Designing a minibinder for SdhE

How does a small helical protein hold on to a surface where oily side chains lie beside charges of both signs? Covering hydrocarbon is generally favorable, but taking water away from a charge is costly unless a partner replaces it. That is the problem posed by this site on the FAD assembly factor SdhE from Gammaproteobacteria.

The target sequence: MSERLKKGYLQWRCRRGTKELDVILIRFMDNHYEQMSDDELLDFDRLLDNQDTLLWDWFCGHLVPENKNDKHLVHKINPKLADKV

The starting binder, 66 residues long: PSQLERDLQIAIDRIEDMDLSPRVRRRAIARVRRFARENRGKIDIIDLLIFMVPAVRELRRYEANQ

Modelled complex:
């Protein structure tokens, strides 16, 4: 197993300058970091490589991620989306 | 205050930070408060922000077209 990504590192990655996204992503890390596996944290770090407009469209359900790891995380971030698929 | 009340205040504070006319600001806050009231127990901060962003955009467009 790779080394577990630190909460502080991921929280820093969550600060993107789009204030609405920052609130969503920081709240998610505050609530879920401790229960996420090391692999899920790596997947979350990769999710954060996507552009802000794409993340927003995913979180509000305008687009569905093609990658299953992204889809899993988007549904964990906004559970109401899981009911629509 | 309850978690929903804290989350609602976050959304309202965001609206107050935006560069909005007083009329758009009042209407956006009213819409967000109504949404929270109508959906008590069913929503969190993510739902509030997903509702708020397009609501503010709509109100700005309406005012610009007056």
């Amino acid at each position: 197993m790779s080394e577990r990504l630190k909460k502080g590192y991921l929280q820093w990655r969550c600060r993107r300058g789009t204030k609405e996204l920052d609130v969503i992503l920081i709240r998610f890390m505050d609530n879920h970091y401790e229960q996420m596996s090391d692999d899920e944290l790596l997947d979350f770090d990769r999710l954060l490589d996507n552009q802000d407009t794409l993340l927003w469209d995913w979180f509000c359900g305008h687009l569905v991620p093609e990658n299953k790891n992204d889809k899993h995380l988007v549904h964990k971030i906004n559970p109401k989306l899981a009911d629509k698929v | 205050p309850s978690q929903l009340e804290r989350d609602l205040q976050i959304a309202i504070d965001r609206i107050e930070d935006m560069d909005l006319s007083p009329r758009v600001r009042r209407r956006a806050i009213a819409r967000v408060r109504r949404f929270a009231r109508e959906n008590r127990g069913k929503i969190d901060i993510i739902d509030l922000l997903i509702f708020m962003v397009p609501a503010v955009r709509e109100l700005r467009r309406y005012e610009a077209n007056q």

Every structure and outcome here is a computed prediction, not an experimental result. Each mutant is made from the baseline, meaning the best design so far, and compared with it.

1. Q: Does R14H leave the binder's affinity intact? A: No, predicted affinity drops. On the binder's first helix, R14 forms a salt bridge with target E20 while lying against the like-charged target K19. Histidine keeps only the K19 contact. Losing the bridge plausibly costs more in this setting than easing the repulsion returns.

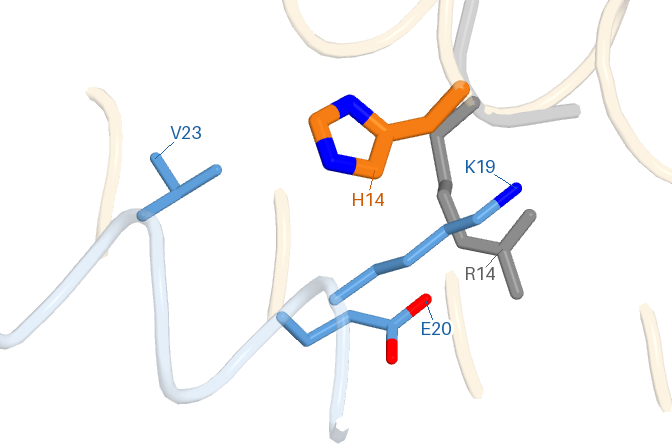
R14H beside target K19, E20 and V23, with the old side chain gray, the new one orange and target residues blue. Here and below, any dashes link polar atoms that lie close in one sampled model; the text counts only contacts that most of the models share.

2. Q: In a word or two, what does D47W do to binding? A: A steep predicted decline. D47, on the binder's third helix, rests against target K80 and pairs with its charge. Tryptophan is bulky and neutral, and with it the binder has no reliably modelled position. Either the lost charge or the added size could be responsible.

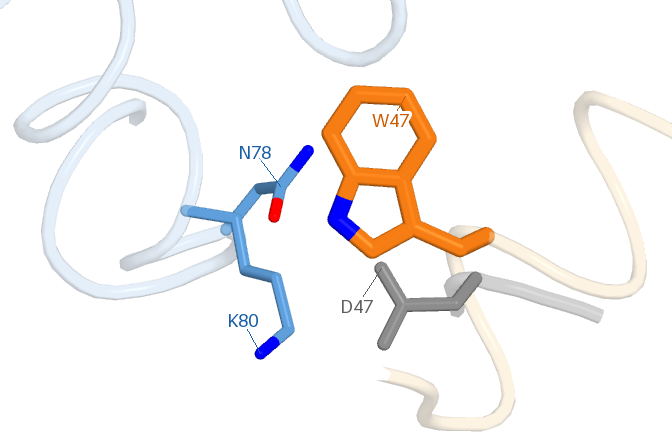
D47W with target N78 and K80.

3. Q: Would I10V+I43V+E58A bind any differently from the baseline? A: Yes, more weakly, by prediction. Binder position 10, in the first helix, touches target V23 as either isoleucine or valine. Loop residue 43 loses a glancing contact with target K80, and position 58 in the third helix has no steady partner before or after. These small differences do not explain the decline or single out a replacement.

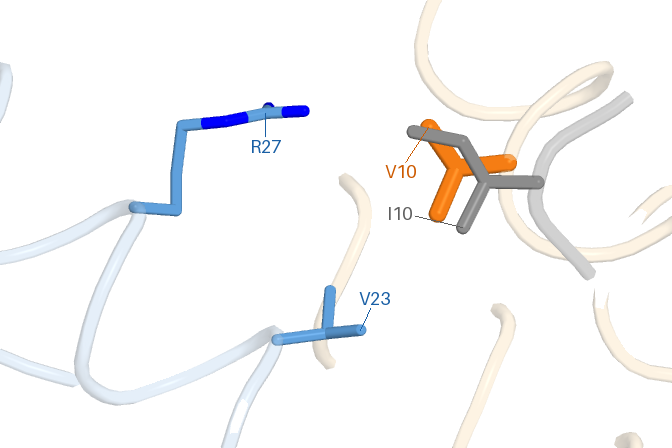
I10V with target V23 and R27.

4. Q: Does affinity survive I10F+M52Q+V53A? A: No, predicted affinity falls sharply. In the baseline, I10 meets target V23, while the third helix lays M52 against target E20 and V53 against target E20 and W56. The mutant enlarges the first, makes the second polar and shrinks the third, and no dependable complex emerges. Blame cannot be divided from this mutant alone.

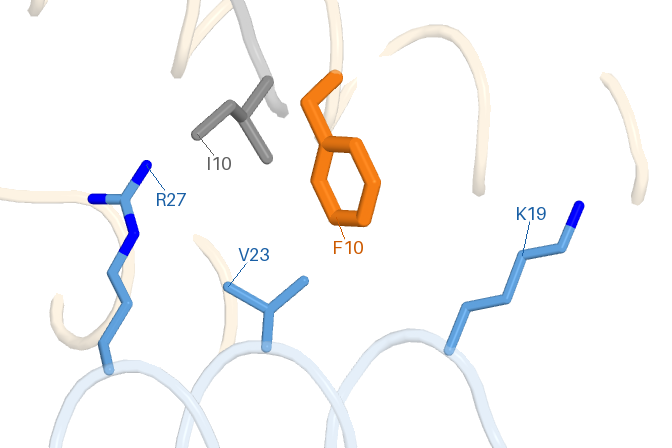
I10F with target K19, V23 and R27.

5. Q: What verdict describes the effect of R14Y on binding? A: Decline, the prediction says. Tyrosine puts a neutral aromatic ring where arginine offers a flexible, positive partner for target E20. The mutant's placement is uncertain, so the missing charge pair is only a likely explanation.

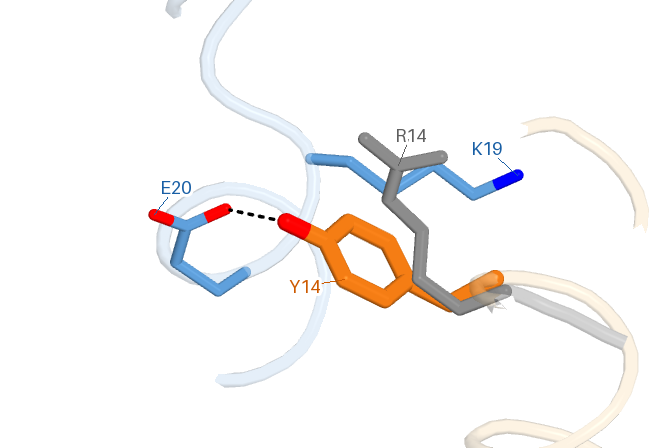
R14Y with target K19 and E20.

6. Q: Would R14E change how tightly the binder holds the target? A: Yes, it is expected to hold more weakly. Glutamate touches target K19 and E20, but the salt bridge to E20 gives way to two negative charges close together. With opposite charges adjacent on the target, reversing the binder's charge appears to trade one repulsion for another.

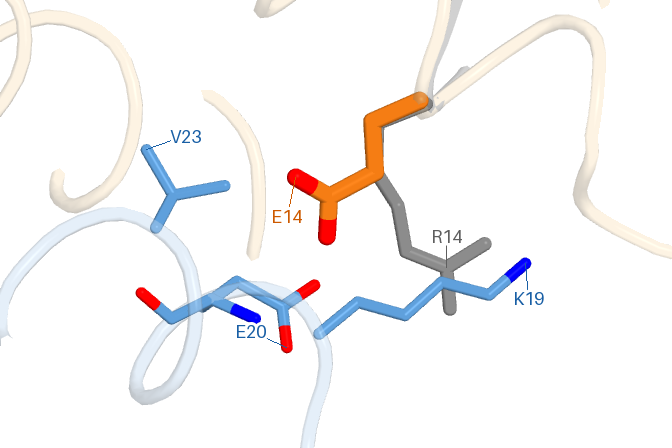
R14E with target K19, E20 and V23.

7. Q: Does D7E preserve affinity? A: No, computed affinity drops. D7, in the binder's first helix, forms a salt bridge with target R27. Glutamate carries the same charge one methylene farther out, yet the complex is no longer modelled with confidence. This suggests that reach matters here as well as charge.

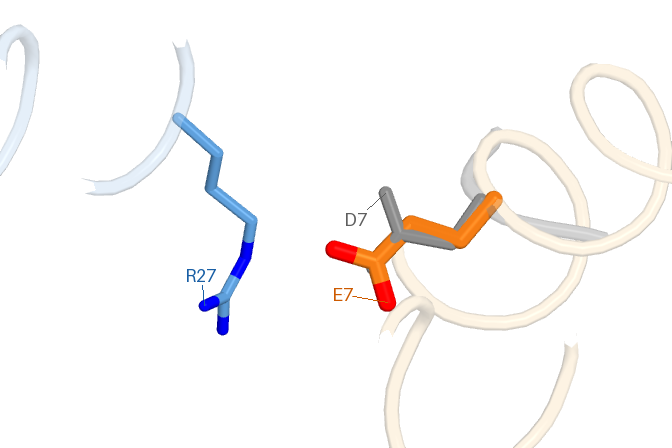
D7E with target R27.

8. Q: What is the binding consequence of I46T? A: Improvement, as predicted. From the binder's third helix, I46 contacts target I24, I77 and N78. Threonine keeps I24 and N78 and lets go of I77. A smaller, partly polar side chain may suit this border between hydrocarbon and an amide, though the contacts alone do not explain the gain. I46T joins the baseline.

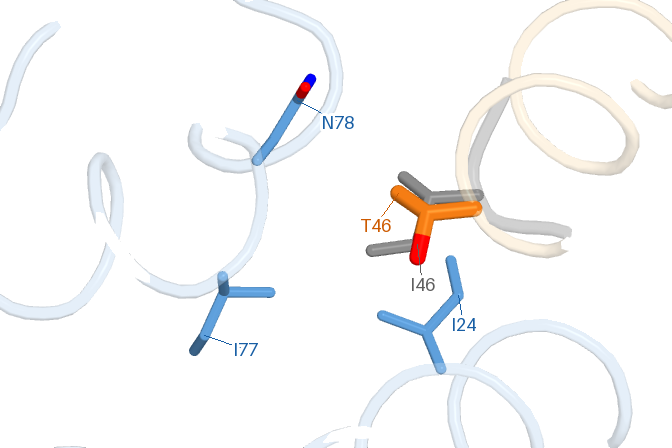
I46T with target I24, I77 and N78.

9. Q: Would V53A bind any differently from this baseline? A: Yes, far more weakly in the prediction. Binder V53 nestles against target E20 and the ring of target W56. Alanine lacks valine's two methyl branches, and the binder finds no convincing position. Those branches probably fill space that the interface needs filled.

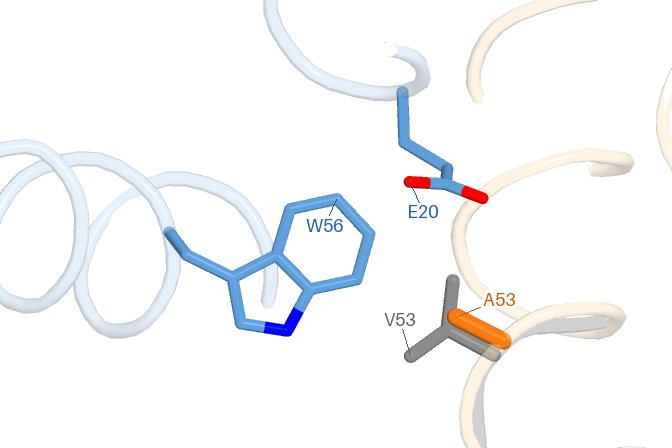
V53A with target E20 and W56.

10. Q: Does R14H+R40P+P54A leave affinity where it is? A: No, predicted affinity actually increases. H14 stays against target K19 and E20, exchanging the E20 salt bridge for a hydrogen bond and removing the like charge near K19. Binder loop position 40 has no steady target contact either way. In the third helix, A54 touches target C60, whereas P54 has no steady partner. Elsewhere, binder M18 reaches target E20, and target R27 trades its salt bridge with binder D7 for one with D44 and a hydrogen bond with T46. Binder I45 and T46 lose touch with target V23 and N78, respectively. Proline generally suits loops better than helix interiors, which may help, but no replacement earns the credit alone. Since R14H by itself loses ground in the starting design, context seems to matter. All three are carried forward.

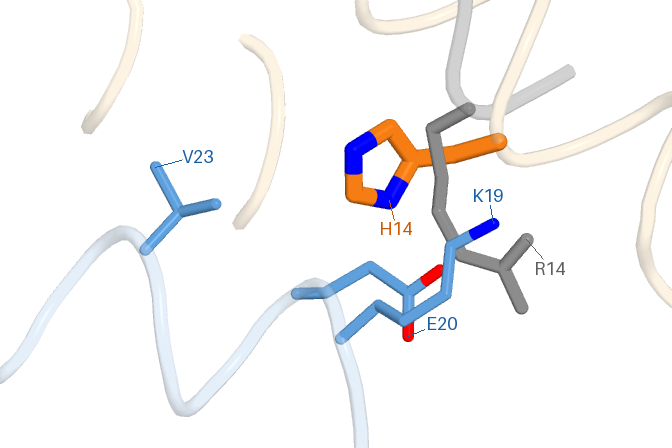
R14H with target K19, E20 and V23.

11. Q: Put briefly, what does I50V mean for binding? A: A large predicted decline. In this baseline, I50 on the third helix lies against target F59, C60 and N78. Valine is just one carbon smaller, yet the modelled arrangement becomes unreliable. Isoleucine's full length seems necessary to reach this largely nonpolar patch.

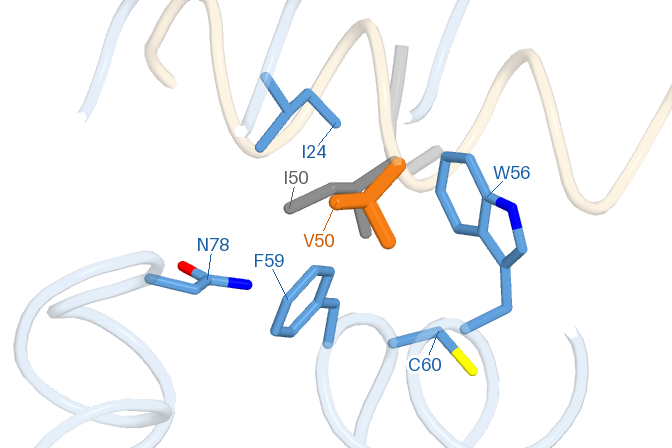
I50V with target I24, W56, F59, C60 and N78.

12. Q: Would V53L alter the binder's grip? A: Yes, the modelled grip is far weaker. Leucine keeps the hydrophobic character that valine presents to target E20 and W56, but it is longer and branches farther from the backbone, and no trustworthy complex results. With alanine also faring badly, this position appears to need a particular shape.

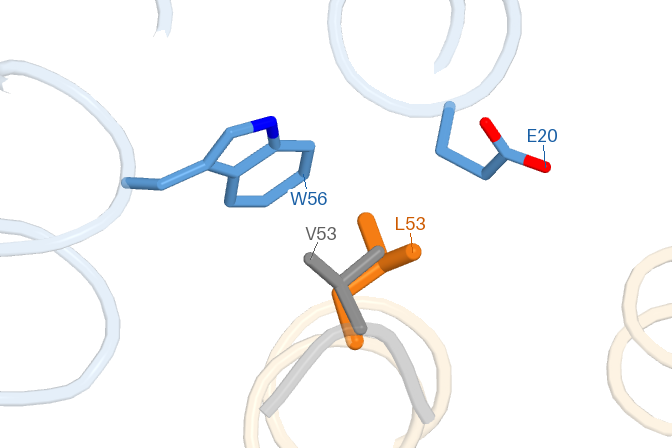
V53L with target E20 and W56.

13. Q: Is affinity intact after L49D? A: No, it is predicted to plunge. L49, on the binder's third helix, covers target E20, V23 and I24. The mutant cannot be placed with any assurance, but in the old arrangement aspartate would bring a negative charge against hydrocarbon and near another acid. Both would presumably be costly.

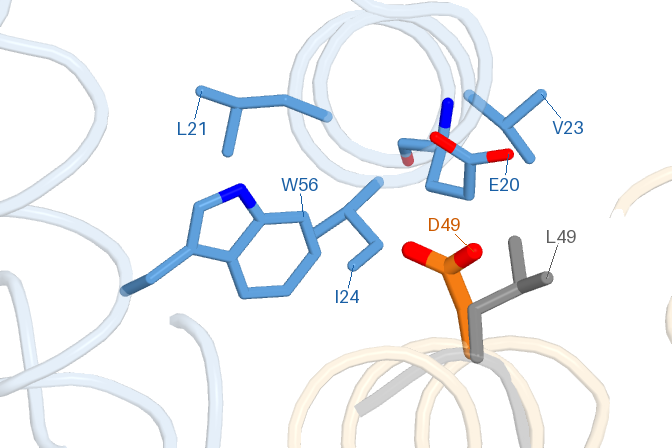
L49D laid onto the earlier design's pose, with target E20, L21, V23, I24 and W56.

14. Q: Which word sums up binding after H14E+D44H+D47S? A: Decline, by prediction. The binder shifts on the target. Its residue 14 gives up target E20, forms a salt bridge with K19 and touches V23. Its loop residue 44 trades the bridge to target R27 for contact with P79. Its residue 47 loses the bridge to target K80, instead hydrogen bonding to N78 and the K80 backbone. Among other rearrangements, binder T46 leaves target I24, and target K80 takes a hydrogen bond from binder N39 in place of K42. The new contacts apparently fail to repay the old, though the three effects cannot be separated.

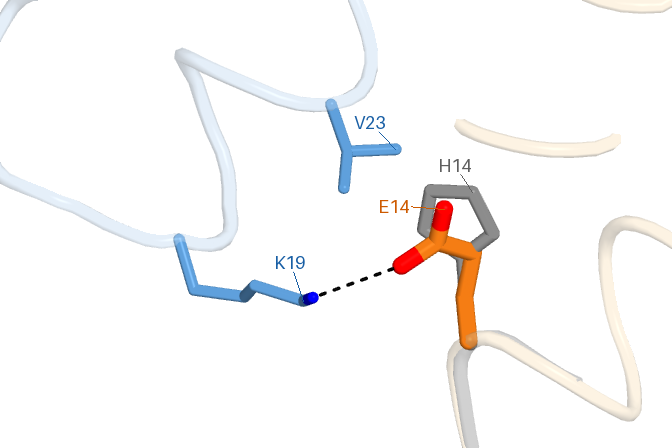
H14E with target K19 and V23, the old binder laid onto the new pose.

15. Q: Would A11V bind any differently from the baseline? A: Yes, more strongly, as computed. Neither residue at this first-helix position makes steady contact with the target. Elsewhere, binder D7 regains its bridge to target R27 at the expense of binder D44, while I45 and T46 return to target V23 and N78. Binder D17 loses a bridge to target K19, and M18 leaves target E20. The effect is presumably indirect, perhaps through the way the binder's helices fit together. A11V enters the baseline.

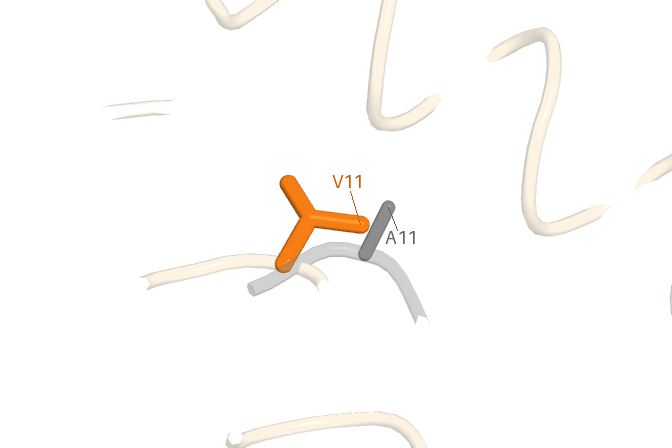
A11V, with no target residue close enough to be drawn.

16. Q: Does T46Y leave affinity intact? A: No, predicted affinity falls a long way. Binder T46 fits against target I24 and N78, while tyrosine leaves the binder's position in doubt. Threonine outperforms isoleucine here and tyrosine does much worse than threonine, so limited room is a reasonable inference.

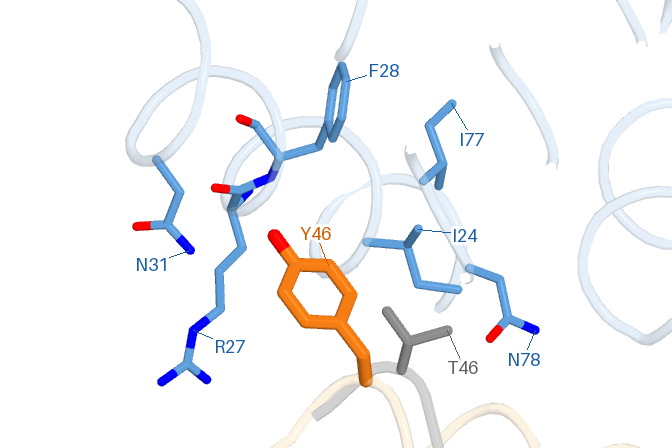
T46Y with target I24, R27, F28, N31, I77 and N78.

17. Q: In brief, how does K42D+D47Q+V53I affect binding? A: A severe predicted decline. Binder loop residue 42 swaps a backbone hydrogen bond to target K80 for a salt bridge. Q47 still touches target K80 and adds a hydrogen bond to N78, but loses the charge pair. I53 meets target E20 and W56 as valine does. Elsewhere, target R27 switches from binder D7 to D44 and T46, binder D17 bridges to target K19, and I45 and T46 release target V23 and N78. Earlier mutants make positions 47 and 53 suspects, but neither is isolated here.

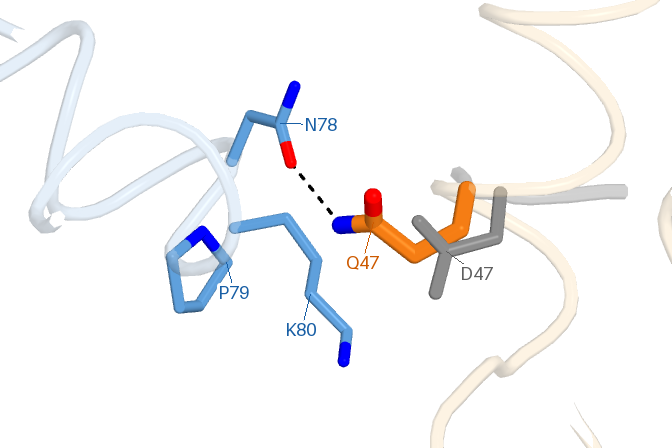
D47Q with target N78, P79 and K80.

The best design is mutant 15, which carries A11V+R14H+R40P+I46T+P54A. It is predicted to bind far better than the start, and its interface is modelled with confidence.

Its sequence: PSQLERDLQIVIDHIEDMDLSPRVRRRAIARVRRFARENPGKIDITDLLIFMVAAVRELRRYEANQ

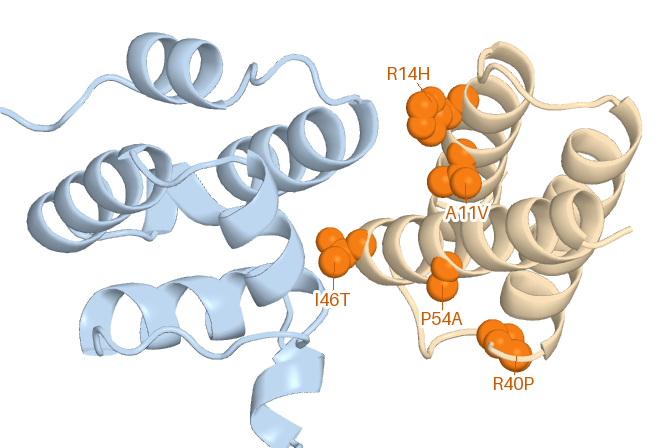
The whole final complex, with the target pale blue, the binder pale orange and side chains that differ from the start as orange spheres.

What, then, does SdhE want from a binder? The predictions favor a closely fitted hydrophobic face on the third helix: leucine at 49 over target E20, V23 and I24, isoleucine at 50 against target W56 and C60, and valine at 53 against target E20 and W56. Binder I45 and M52 extend that face, and a compact threonine at 46 suits its border with target N78.

Around this face, they favor aspartate at 7 for target R27 and at 47 for target K80, which also makes a backbone hydrogen bond with binder K42. Position 14 does best with a polar partner for target E20: arginine in the starting context, or histidine in the company of P40, T46 and A54. Valine at 11 helps without steady target contact. The predictions argue against an acid at 14 or 49, a large ring at 46 or 47, a longer acid at 7, a shorter side chain at 50, and even modest changes of size at 53.